Side-chain swaps in a nanobody modelled against Osmia odorant-binding protein 4

The target, odorant-binding protein 4 from Osmia, has the sequence: MKYLLVISCLLLVTDVIRADEDIIKVLEEFVKPCAQENKIMPEELSKFNDNELEGEDRARFGCMKACMMKLTGVVVDNEIQEDKFREIMTKINDEDPDKITAKVEIAKACFEEVKENTDECELAYTFIRCIDLKTPA

The starting binder, a nanobody (VHH) of 116 residues, has the sequence: QVQLQESGGGLVQPGGSLRLSCAASGDVSSINIMGWYRQSPGKQRELVATIIFNRIKLHVYSVKGRFTISRENAKNAWYLQMNSLKPEDTGVYYCHAYTFDEGHSWGQGTQVTVSS

Predicted structure:
């Protein structure tokens, strides 16, 4: 509740520091709880964007990503929520709208590639990997 | 606790370059975000560049293409390479670390002055 009010105020008050508060909010509201739920220690988080994980690490980080996708509302009823994905990307990325729009289209295409997977943790892992590999450097 | 120390600030002419260094000590294995902020006179401290999970690099629009954040492989130091400096880049630059358990840690700041 308290942080929902803060998010609303970010649009009105804090143009200069907006990017910093948005990034920290995403980490505290979504990353931290989902890492804790999946027994991922803070020092292991460097593996979060590792596209070559296998075994237990792949399962844990896949489940962490699935947790985050559910908490953010990016995927609801096996459908990507384009507007929510754009909102999250705007909070944690640079402010180039063209790059965000391109990433939205990549995410839509990637979700179609993985949506038939019934293992939600593997679906989430391969979804994020697809986006990462298709996004230009 | 994580302790941070900046170095590399100074006076430079417009168009010049500086390289800032941040040395981290203490519980450095748990740093989840490392970065650089700056504060110009009369303004709030603002993000300049950050590395998330030791891999994802973000730069704010005003410095993109001119500044590059990087880290040393040992994870005890990170840097801000500042090229094509402009007078509006003048300010105190703070290195920053964030851990989920301890929150924010800040350095003491290093002055960067860009003037003819």
């Amino acid at each position: 509740m308290k942080y929902l009010l803060v998010i609303s105020c970010l649009l009105l008050v804090t143009d200069v520091i907006r990017a910093d508060e948005d990034i920290i909010k995403v980490l505290e509201e979504f990353v931290k709880p989902c890492a804790q739920e999946n027994k991922i220690m803070p020092e292991e988080l460097s593996k979060f964007n590792d596209n070559e994980l296998e075994g237990e690490d792949r399962a844990r980080f896949g489940c962490m990503k699935a947790c985050m996708m559910k908490l953010t509302g990016v995927v609801v009823d096996n459908e990507i929520q384009e507007d929510k994905f754009r909102e999250i990307m705007t909070k944690i990325n640079d402010e180039d709208p063209d790059k965000i729009t391109a990433k939205v289209e990549i995410a839509k295409a990637c979700f179609e590639e993985v949506k038939e997977n019934t293992d939600e943790c593997e679906l989430a892992y391969t979804f994020i990997r697809c986006i990462d590999l298709k996004t230009p450097a | 606790q994580v302790q941070l120390q900046e170095s590399g600030g100074g006076l430079v002419q417009p168009g010049g370059s500086l390289r800032l260094s941040c040395a981290a000590s203490g519980d450095v294995s748990s740093i989840n975000i490392m970065g650089w902020y700056r504060q110009s006179p009369g303004k709030q401290r603002e993000l300049v560049a950050t590395i998330i999970f030791n891999r994802i690099k973000l730069h704010v629009y005003s410095v993109k293409g001119r500044f590059t954040i990087s880290r040393e492989n040992a994870k005890n130091a990170w840097y801000l390479q500042m090229n094509s400096l402009k007078p509006e880049d003048t300010g105190v630059y703070y290195c920053h670390a964030y851990t989920f358990d301890e929150g924010h840690s800040w350095g003491q700041g290093t002055q960067v002055t860009v003037s003819s």

Residues are numbered sequentially along each chain, without an antibody numbering scheme. All structures and all changes in binding described here are computational predictions, unconfirmed by measurement.

The site is largely helical. The target's I23, I24, L27, V31 and L45 form a nonpolar surface, bordered by polar residues such as D20, E28, K32, N49 and N93. At the start, the binder's I33 in CDR1, F53 in CDR2, and Y98 and F100 in CDR3 lie against this surface, while its framework residues Y37 and L47 meet the target's D20. Each trial is compared with the baseline, the best design up to that point. Swaps are always in the binder.

1. Swapping Y to R at position 98, in CDR3, probably impairs binding, and the baseline stands. The tyrosine rests on the target's I24 and hydrogen-bonds to its E28, whereas the arginine variant cannot be placed reliably on the target. Arginine could in principle pair with a glutamate, so the result suggests that the ring's fit against I24 matters alongside the polar bond.

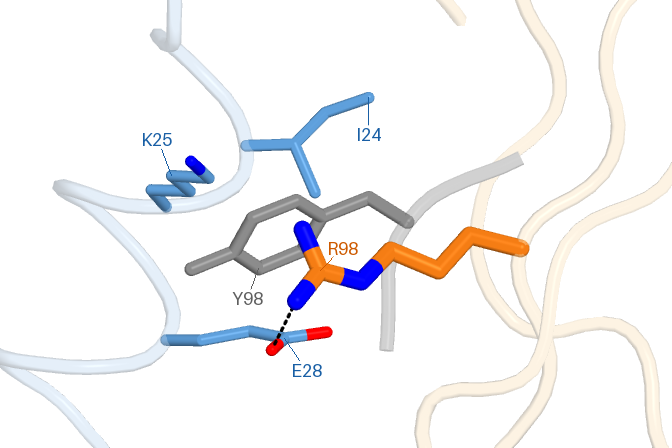
Y to R at position 98 near the target's I24, K25 and E28, with the old side chain in gray, the new one in orange and target residues in blue. Throughout, dashed lines are the polar contacts of just the one model drawn; only those that persist from model to model count as bonds in the text.

2. With I to L at position 56 in CDR2 and F to Q at position 100 in CDR3, predicted association deteriorates, and neither swap is kept. In the baseline, I56 touches the target's N49, and F100 covers its L27, V31, K32 and L45. The variant has no dependable binding geometry. Putting a polar amide on that mostly nonpolar patch is a plausible cause, although the effect of the leucine cannot be separated from it.

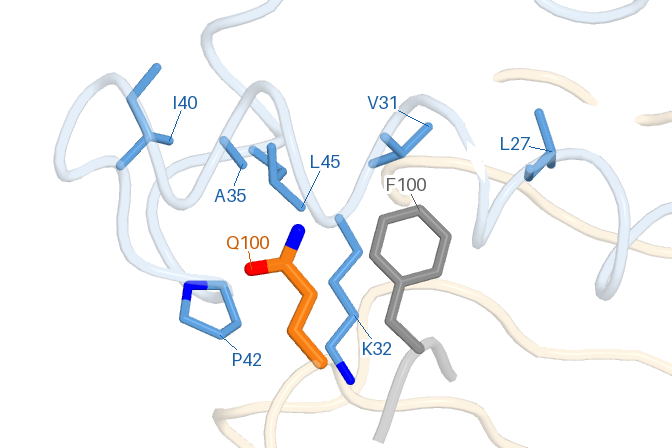
F to Q at position 100, with the target's L27, V31, K32 and L45.

3. This trial combines I to Y at position 52 in CDR2 with F to Y at position 100. The computed verdict is destabilizing for binding, so the baseline is unchanged. The binder's I52 only grazes the target's I23, and no convincing placement emerges once both tyrosines are present. A larger ring at 52 may crowd the interface, or a hydroxyl at 100 may be awkward to bury; the trial does not say which.

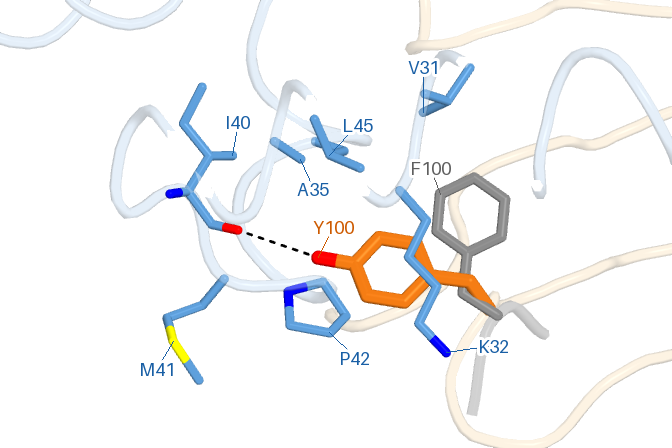
F to Y at position 100, with the target's V31, K32, P42 and L45.

4. For I to L at position 33 in CDR1, together with F to L at position 53 in CDR2, the model gives improved binding, and the pair enters the baseline. Where I33 met only the target's L27, L33 also reaches I23 and I24. L53 retains the phenylalanine's contacts with the target's L27, L45 and F48 but loses V31. Elsewhere, the binder's F100 gains contact with E28, while hydrogen bonds from its N32 and F100 disappear, as does the contact of its H104 with I24. Broader nonpolar coverage by L33 may explain the gain, but neither swap is tested alone.

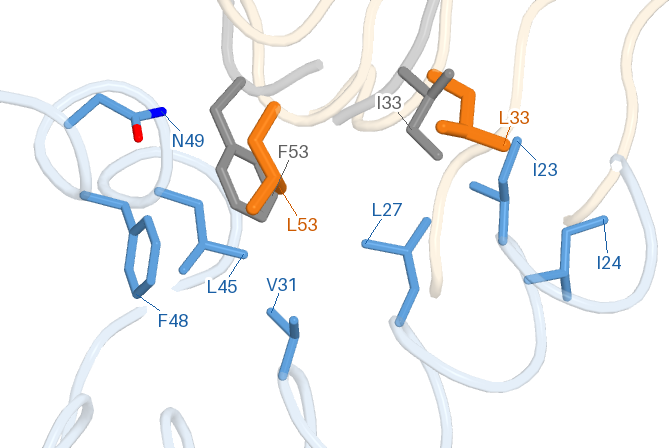
F to L at position 53 and I to L at position 33, with the target's I23, I24, L27, V31, L45 and F48.

5. When R to S at position 55 in CDR2 and Y to Q at position 98 are introduced, predicted binding declines sharply, and both are discarded. R55 lies against the target's N49, hydrogen-bonds to its backbone and forms a salt bridge with D132. Y98 still engages the target's I24 and E28. The variant's position on the target is uncertain, perhaps because a long positive side chain and an aromatic anchor are removed at once.

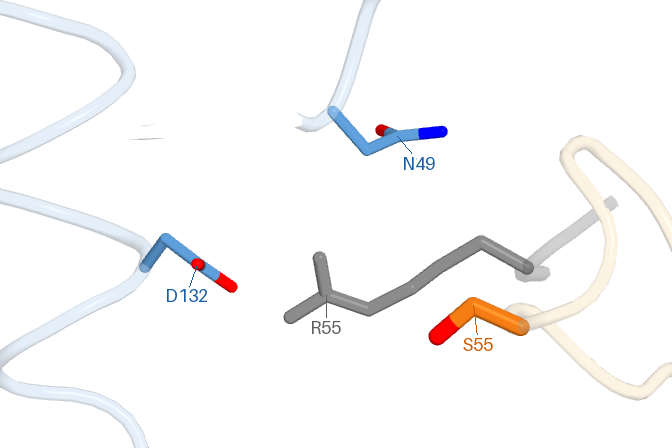
R to S at position 55 near the target's N49 and D132, with the variant laid onto the earlier design's pose.

6. Swapping L to T at position 58, in CDR2, is a probable wash for binding, and leucine stays. The leucine touches the target's I23 and D94; threonine gives up this packing and hydrogen-bonds to the backbone of I92. The binder's I52 also gains contact with I92, and the backbone of its L53 bonds to N49. These gains appear to offset the lost packing.

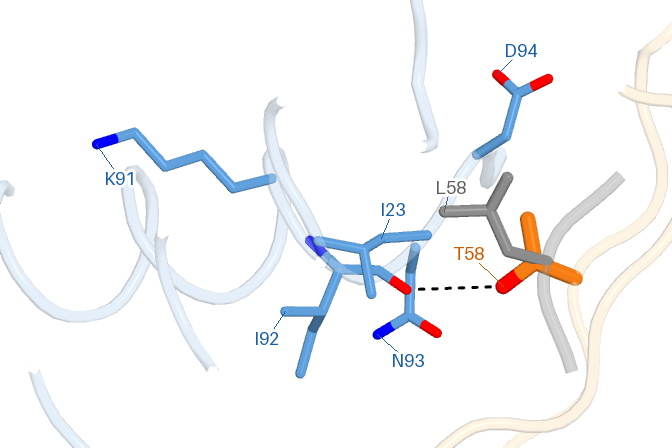
L to T at position 58, with the target's I23, I92, N93 and D94.

7. With S to K at position 30 in CDR1 and R to K at position 55, association is predicted to improve, and both lysines are carried forward. S30 scarcely reaches the target's P42 and E43, whereas K30 lies against E43, as does the binder's neighboring S29. K55 preserves the arginine's interactions with the target's N49 and D132, and the backbone of the binder's L53 gains a bond to N49. A positive side chain near E43 is chemically reasonable, but no salt bridge appears there, and the credit belongs to the pair.

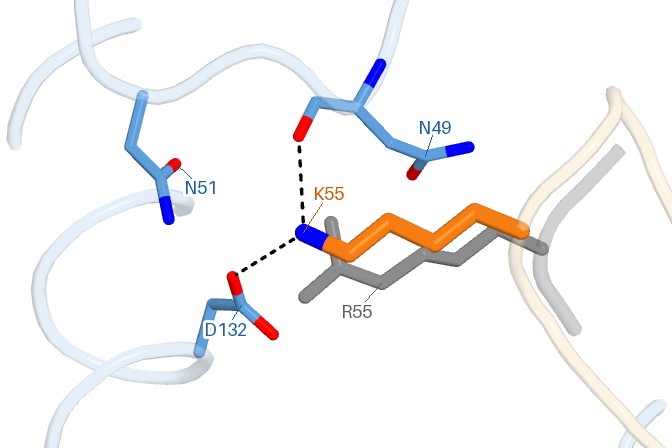
R to K at position 55, with the target's N49, N51 and D132.

8. The swap of L to R at position 58 is computed to stabilize binding and joins the baseline. In the preceding baseline, the leucine touches only the target's N93. Arginine extends along I23, I92, N93 and E95, hydrogen-bonds to the backbone of T90 and K91, and forms a salt bridge with E95. The binder's I52 and I56 gain contact with I92 and its N54 bonds to D50, although L53 leaves F48. Backbone carbonyls at the end of a helix are often free to accept hydrogen bonds, and arginine probably benefits from supplying these while also packing.

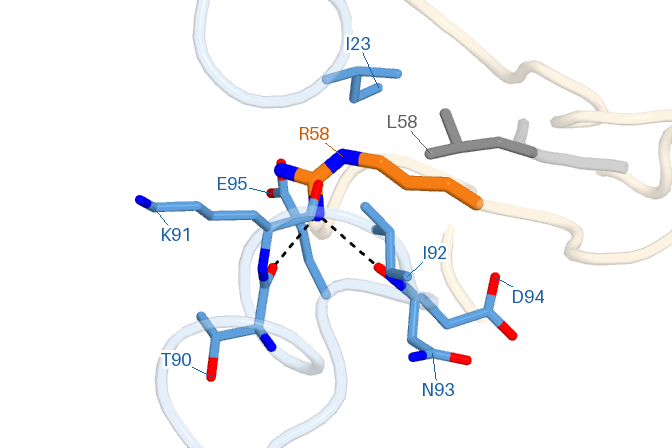
L to R at position 58, with the target's I23, T90, K91, I92, N93 and E95.

9. For S to K at position 29 in CDR1, with L to E at position 53, the model gives greatly impaired binding, and neither is adopted. K29 makes a firmer contact with the target's E43 than serine did. E53, however, keeps only L27, losing the leucine's contacts with V31 and L45 and its backbone bond to N49. The binder's N54 also lets go of the target's S46 and D50. The cost of placing a carboxylate among nonpolar residues is the likeliest explanation, though K29 could contribute.

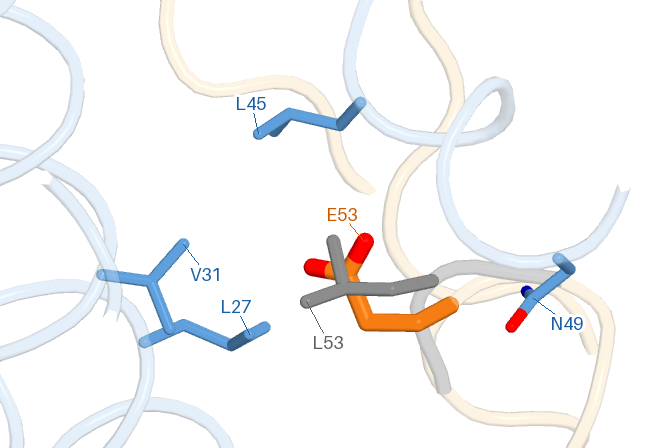
L to E at position 53, with the target's L27, V31, L45 and N49.

10. When K to Q at position 55 is introduced alone, modelled binding falls steeply, so lysine remains. Glutamine still lies against the target's N49, but a neutral hydrogen bond replaces the salt bridge with D132. Farther away, the binder's H59 and Y61 lose backbone bonds to E95, and its K64 trades a salt bridge with D96 for a bond to the backbone of D94. Since arginine and lysine both pair with D132, positive charge appears to be the important property here.

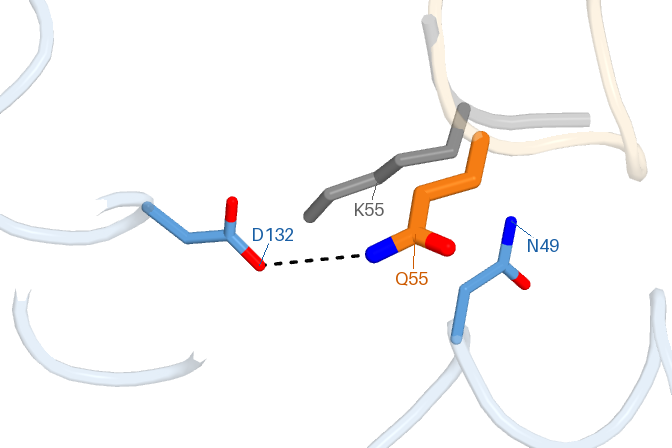
K to Q at position 55, with the target's N49 and D132.

11. Swapping N to G at position 54 in CDR2 and T to S at position 99 in CDR3 probably impairs binding, and the baseline is retained. N54 rests on the target's S46 and hydrogen-bonds to D50, while glycine hardly reaches S46. Neither residue at 99 contacts the target consistently. The binder's H59 and Y61 lose their bonds to E95, and its F100 leaves E28. Removing the asparagine may be costly, but this pair cannot establish that.

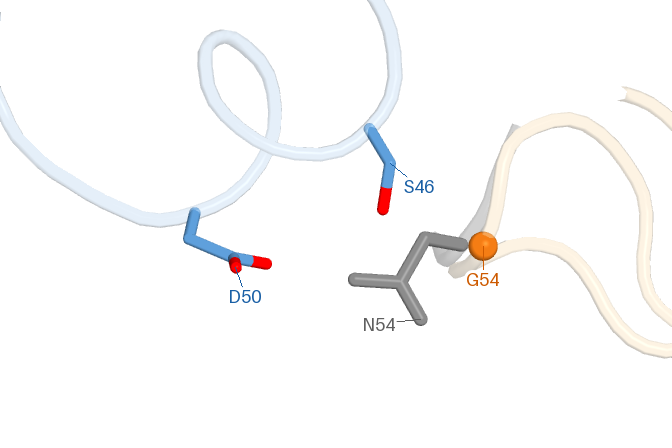
N to G at position 54, with the target's S46 and D50.

12. With L to F at position 53 and R to K at position 58, predicted association holds about level, and the baseline does not change. F53 makes the same contacts as leucine with the target's L27, V31, L45 and N49. K58 reproduces the arginine's packing, backbone bonds and E95 salt bridge, and adds a bond to the backbone of N93. Some neighboring contacts lapse, including that of the binder's N54 with D50. Each swap conserves the side chain's character, which probably explains the tolerance.

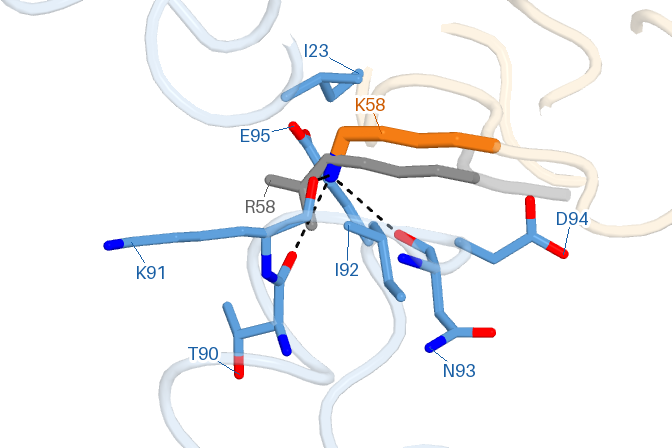
R to K at position 58, with the target's I23, T90, K91, I92, N93 and E95.

13. This trial pairs T to V at position 50 in CDR2 with F to I at position 100. It is computed to destabilize binding, and both swaps are dropped. Threonine and valine alike only brush the target's I23. F100 now spans the target's L27, E28, K32 and P42, of which isoleucine reaches only K32. The binder's N32 regains a bond to P42, but L53 loses V31, and the H59 and Y61 bonds to E95 break. Nonpolar character alone may be insufficient at 100, although the swap at 50 leaves this uncertain.

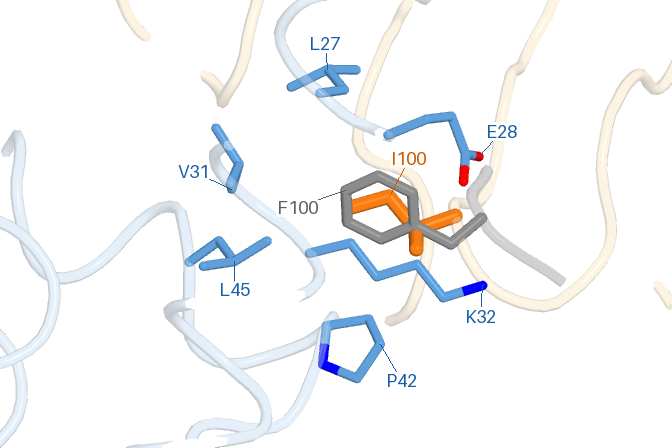
F to I at position 100, with the target's L27, E28, K32 and P42.

14. For T to S at position 99 on its own, the model gives impaired binding, and threonine is kept. Neither side chain has a lasting contact with the target, and the only loss is between the binder's F100 and the target's E28. The contacts do not fully explain the result; threonine's branched side chain may help hold CDR3 in shape. The decline in trial 11 therefore cannot be assigned to the glycine.

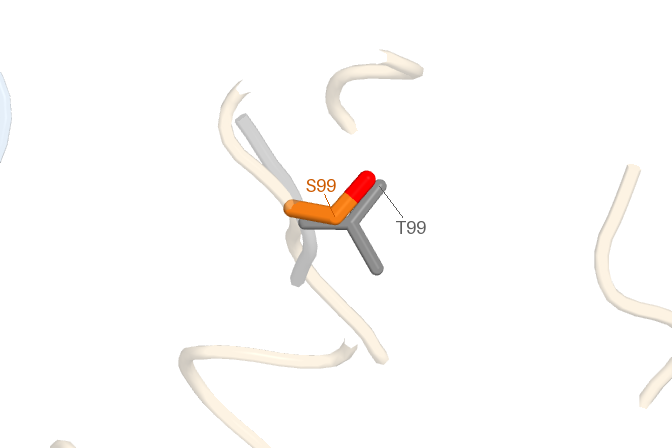
T to S at position 99, with no target residue close enough to be drawn.

15. When R to H at position 58 is introduced, predicted binding holds roughly steady, and arginine stays in the baseline. Histidine packs against the target's I23 and N93 and hydrogen-bonds to the backbone of I92 and N93, but has no salt bridge with E95. The binder's H59 also loses its bond to E95, and its H104 leaves I24. The salt bridge thus appears dispensable. Arginine, lysine and histidine all combine packing with bonds to the target backbone, whereas leucine and threonine each supply only one of these.

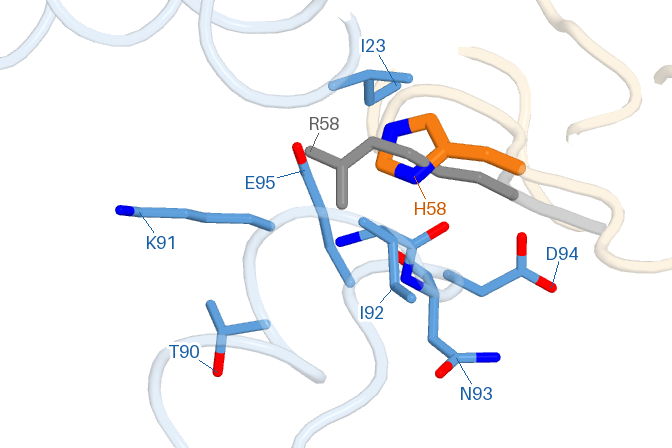
R to H at position 58, with the target's I23, I92, N93 and E95.

16. Swapping F to E at position 100 is predicted to impair binding severely and is not carried forward. Glutamate keeps contact with the target's K32, without forming a salt bridge, and loses L27, E28 and P42. The binder's R58, H59 and Y61 all lose polar interactions with E95, and new contacts by its K30 and R58 do not compensate. Loss of the broad ring fits the results with glutamine and isoleucine, and repulsion from the target's E28 may add to the cost.

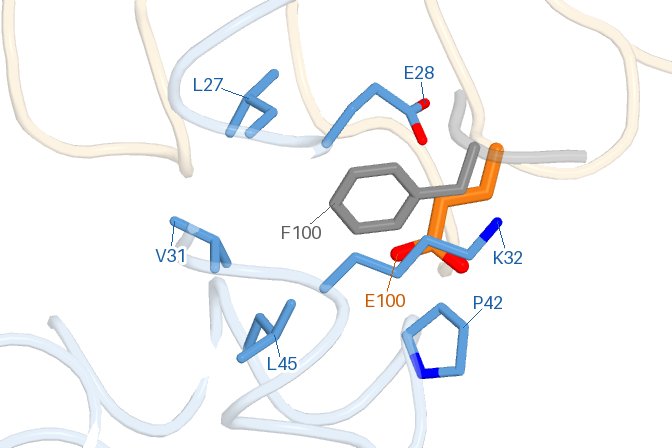
F to E at position 100, with the target's L27, E28, K32 and P42.

17. With L to T at position 53 and H to Y at position 59, both in CDR2, modelled association deteriorates greatly, and the baseline stands. T53 loses the target's L27, V31 and L45 and only skims N49. H59 bonds to the target's D94 through both side chain and backbone, and to the backbone of E95, whereas Y59 merely grazes D94. The binder's K55 and K57 find new hydrogen bonds, but its I52 and N54 lose their partners, suggesting that the loop has shifted. Either swap could be responsible.

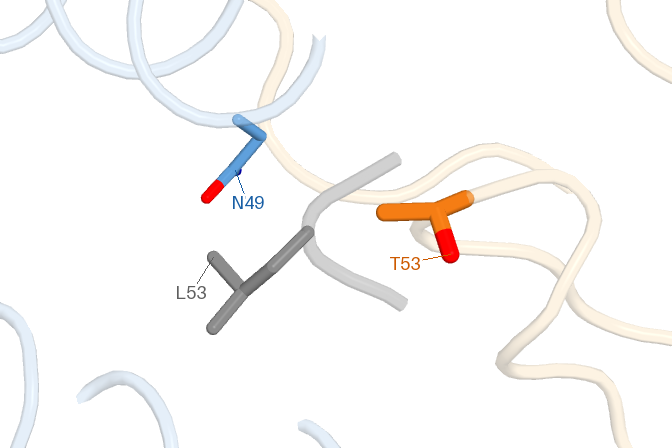
L to T at position 53 near the target's N49, with the old binder laid onto the new pose.

18. The swap of H to R at position 59 is computed to be about neutral for binding, and histidine is retained. Arginine keeps the backbone bond to the target's D94, packs against that residue and forms a salt bridge with it. The backbone bond to E95 is lost, along with the contact of the binder's I56 with N93. Both side chains can engage the aspartate, which may explain the even exchange.

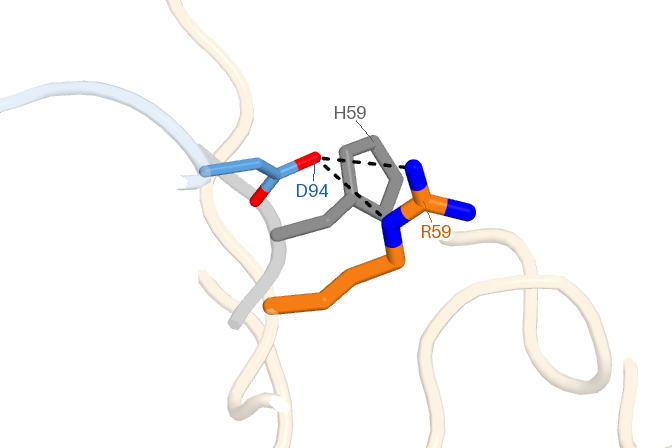
H to R at position 59, with the target's D94.

The best design overall is the baseline established in trial 8. It carries S to K at position 30, I to L at 33, F to L at 53, R to K at 55 and L to R at 58. It is predicted to bind far better than the starting design, with a confidently modelled interface.

Its sequence is: QVQLQESGGGLVQPGGSLRLSCAASGDVSKINLMGWYRQSPGKQRELVATIILNKIKRHVYSVKGRFTISRENAKNAWYLQMNSLKPEDTGVYYCHAYTFDEGHSWGQGTQVTVSS

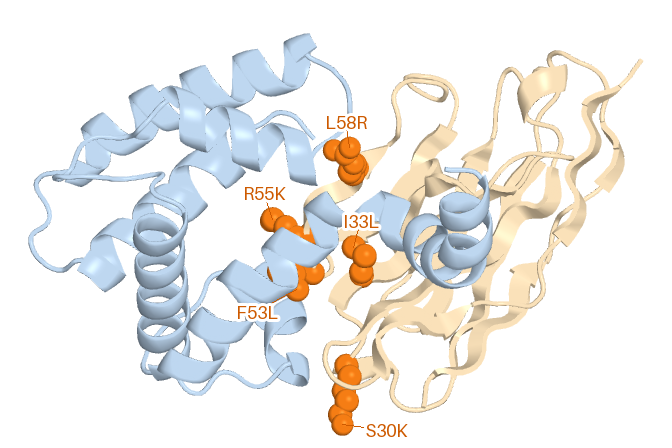
The whole final complex, with the target in pale blue, the binder in pale orange and the side chains that differ from the start as orange spheres.

The predictions favor a binder that covers the target's nonpolar helical surface and engages the polar residues around it. At the center, they favor leucine at binder position 33, leucine or phenylalanine at 53, tyrosine at 98 against the target's I24 and E28, and phenylalanine at 100. Threonine is preferred to serine at 99, despite making no steady contact.

At the edges, the predictions favor a positive side chain at 55 for the target's D132. At 58, they favor arginine, lysine or histidine, which can both pack and bond to the target backbone between T90 and N93. Histidine or arginine at 59 suits the target's D94, and lysine at 30 fits beside its E43, although that swap is supported only as part of a pair. The clearest things to avoid are removing the charge at 55 and placing an acid at 100. Other replacements of the aromatic residues at 98 and 100, and acidic or small polar residues at 53, are also disfavored, though mostly on the evidence of paired swaps.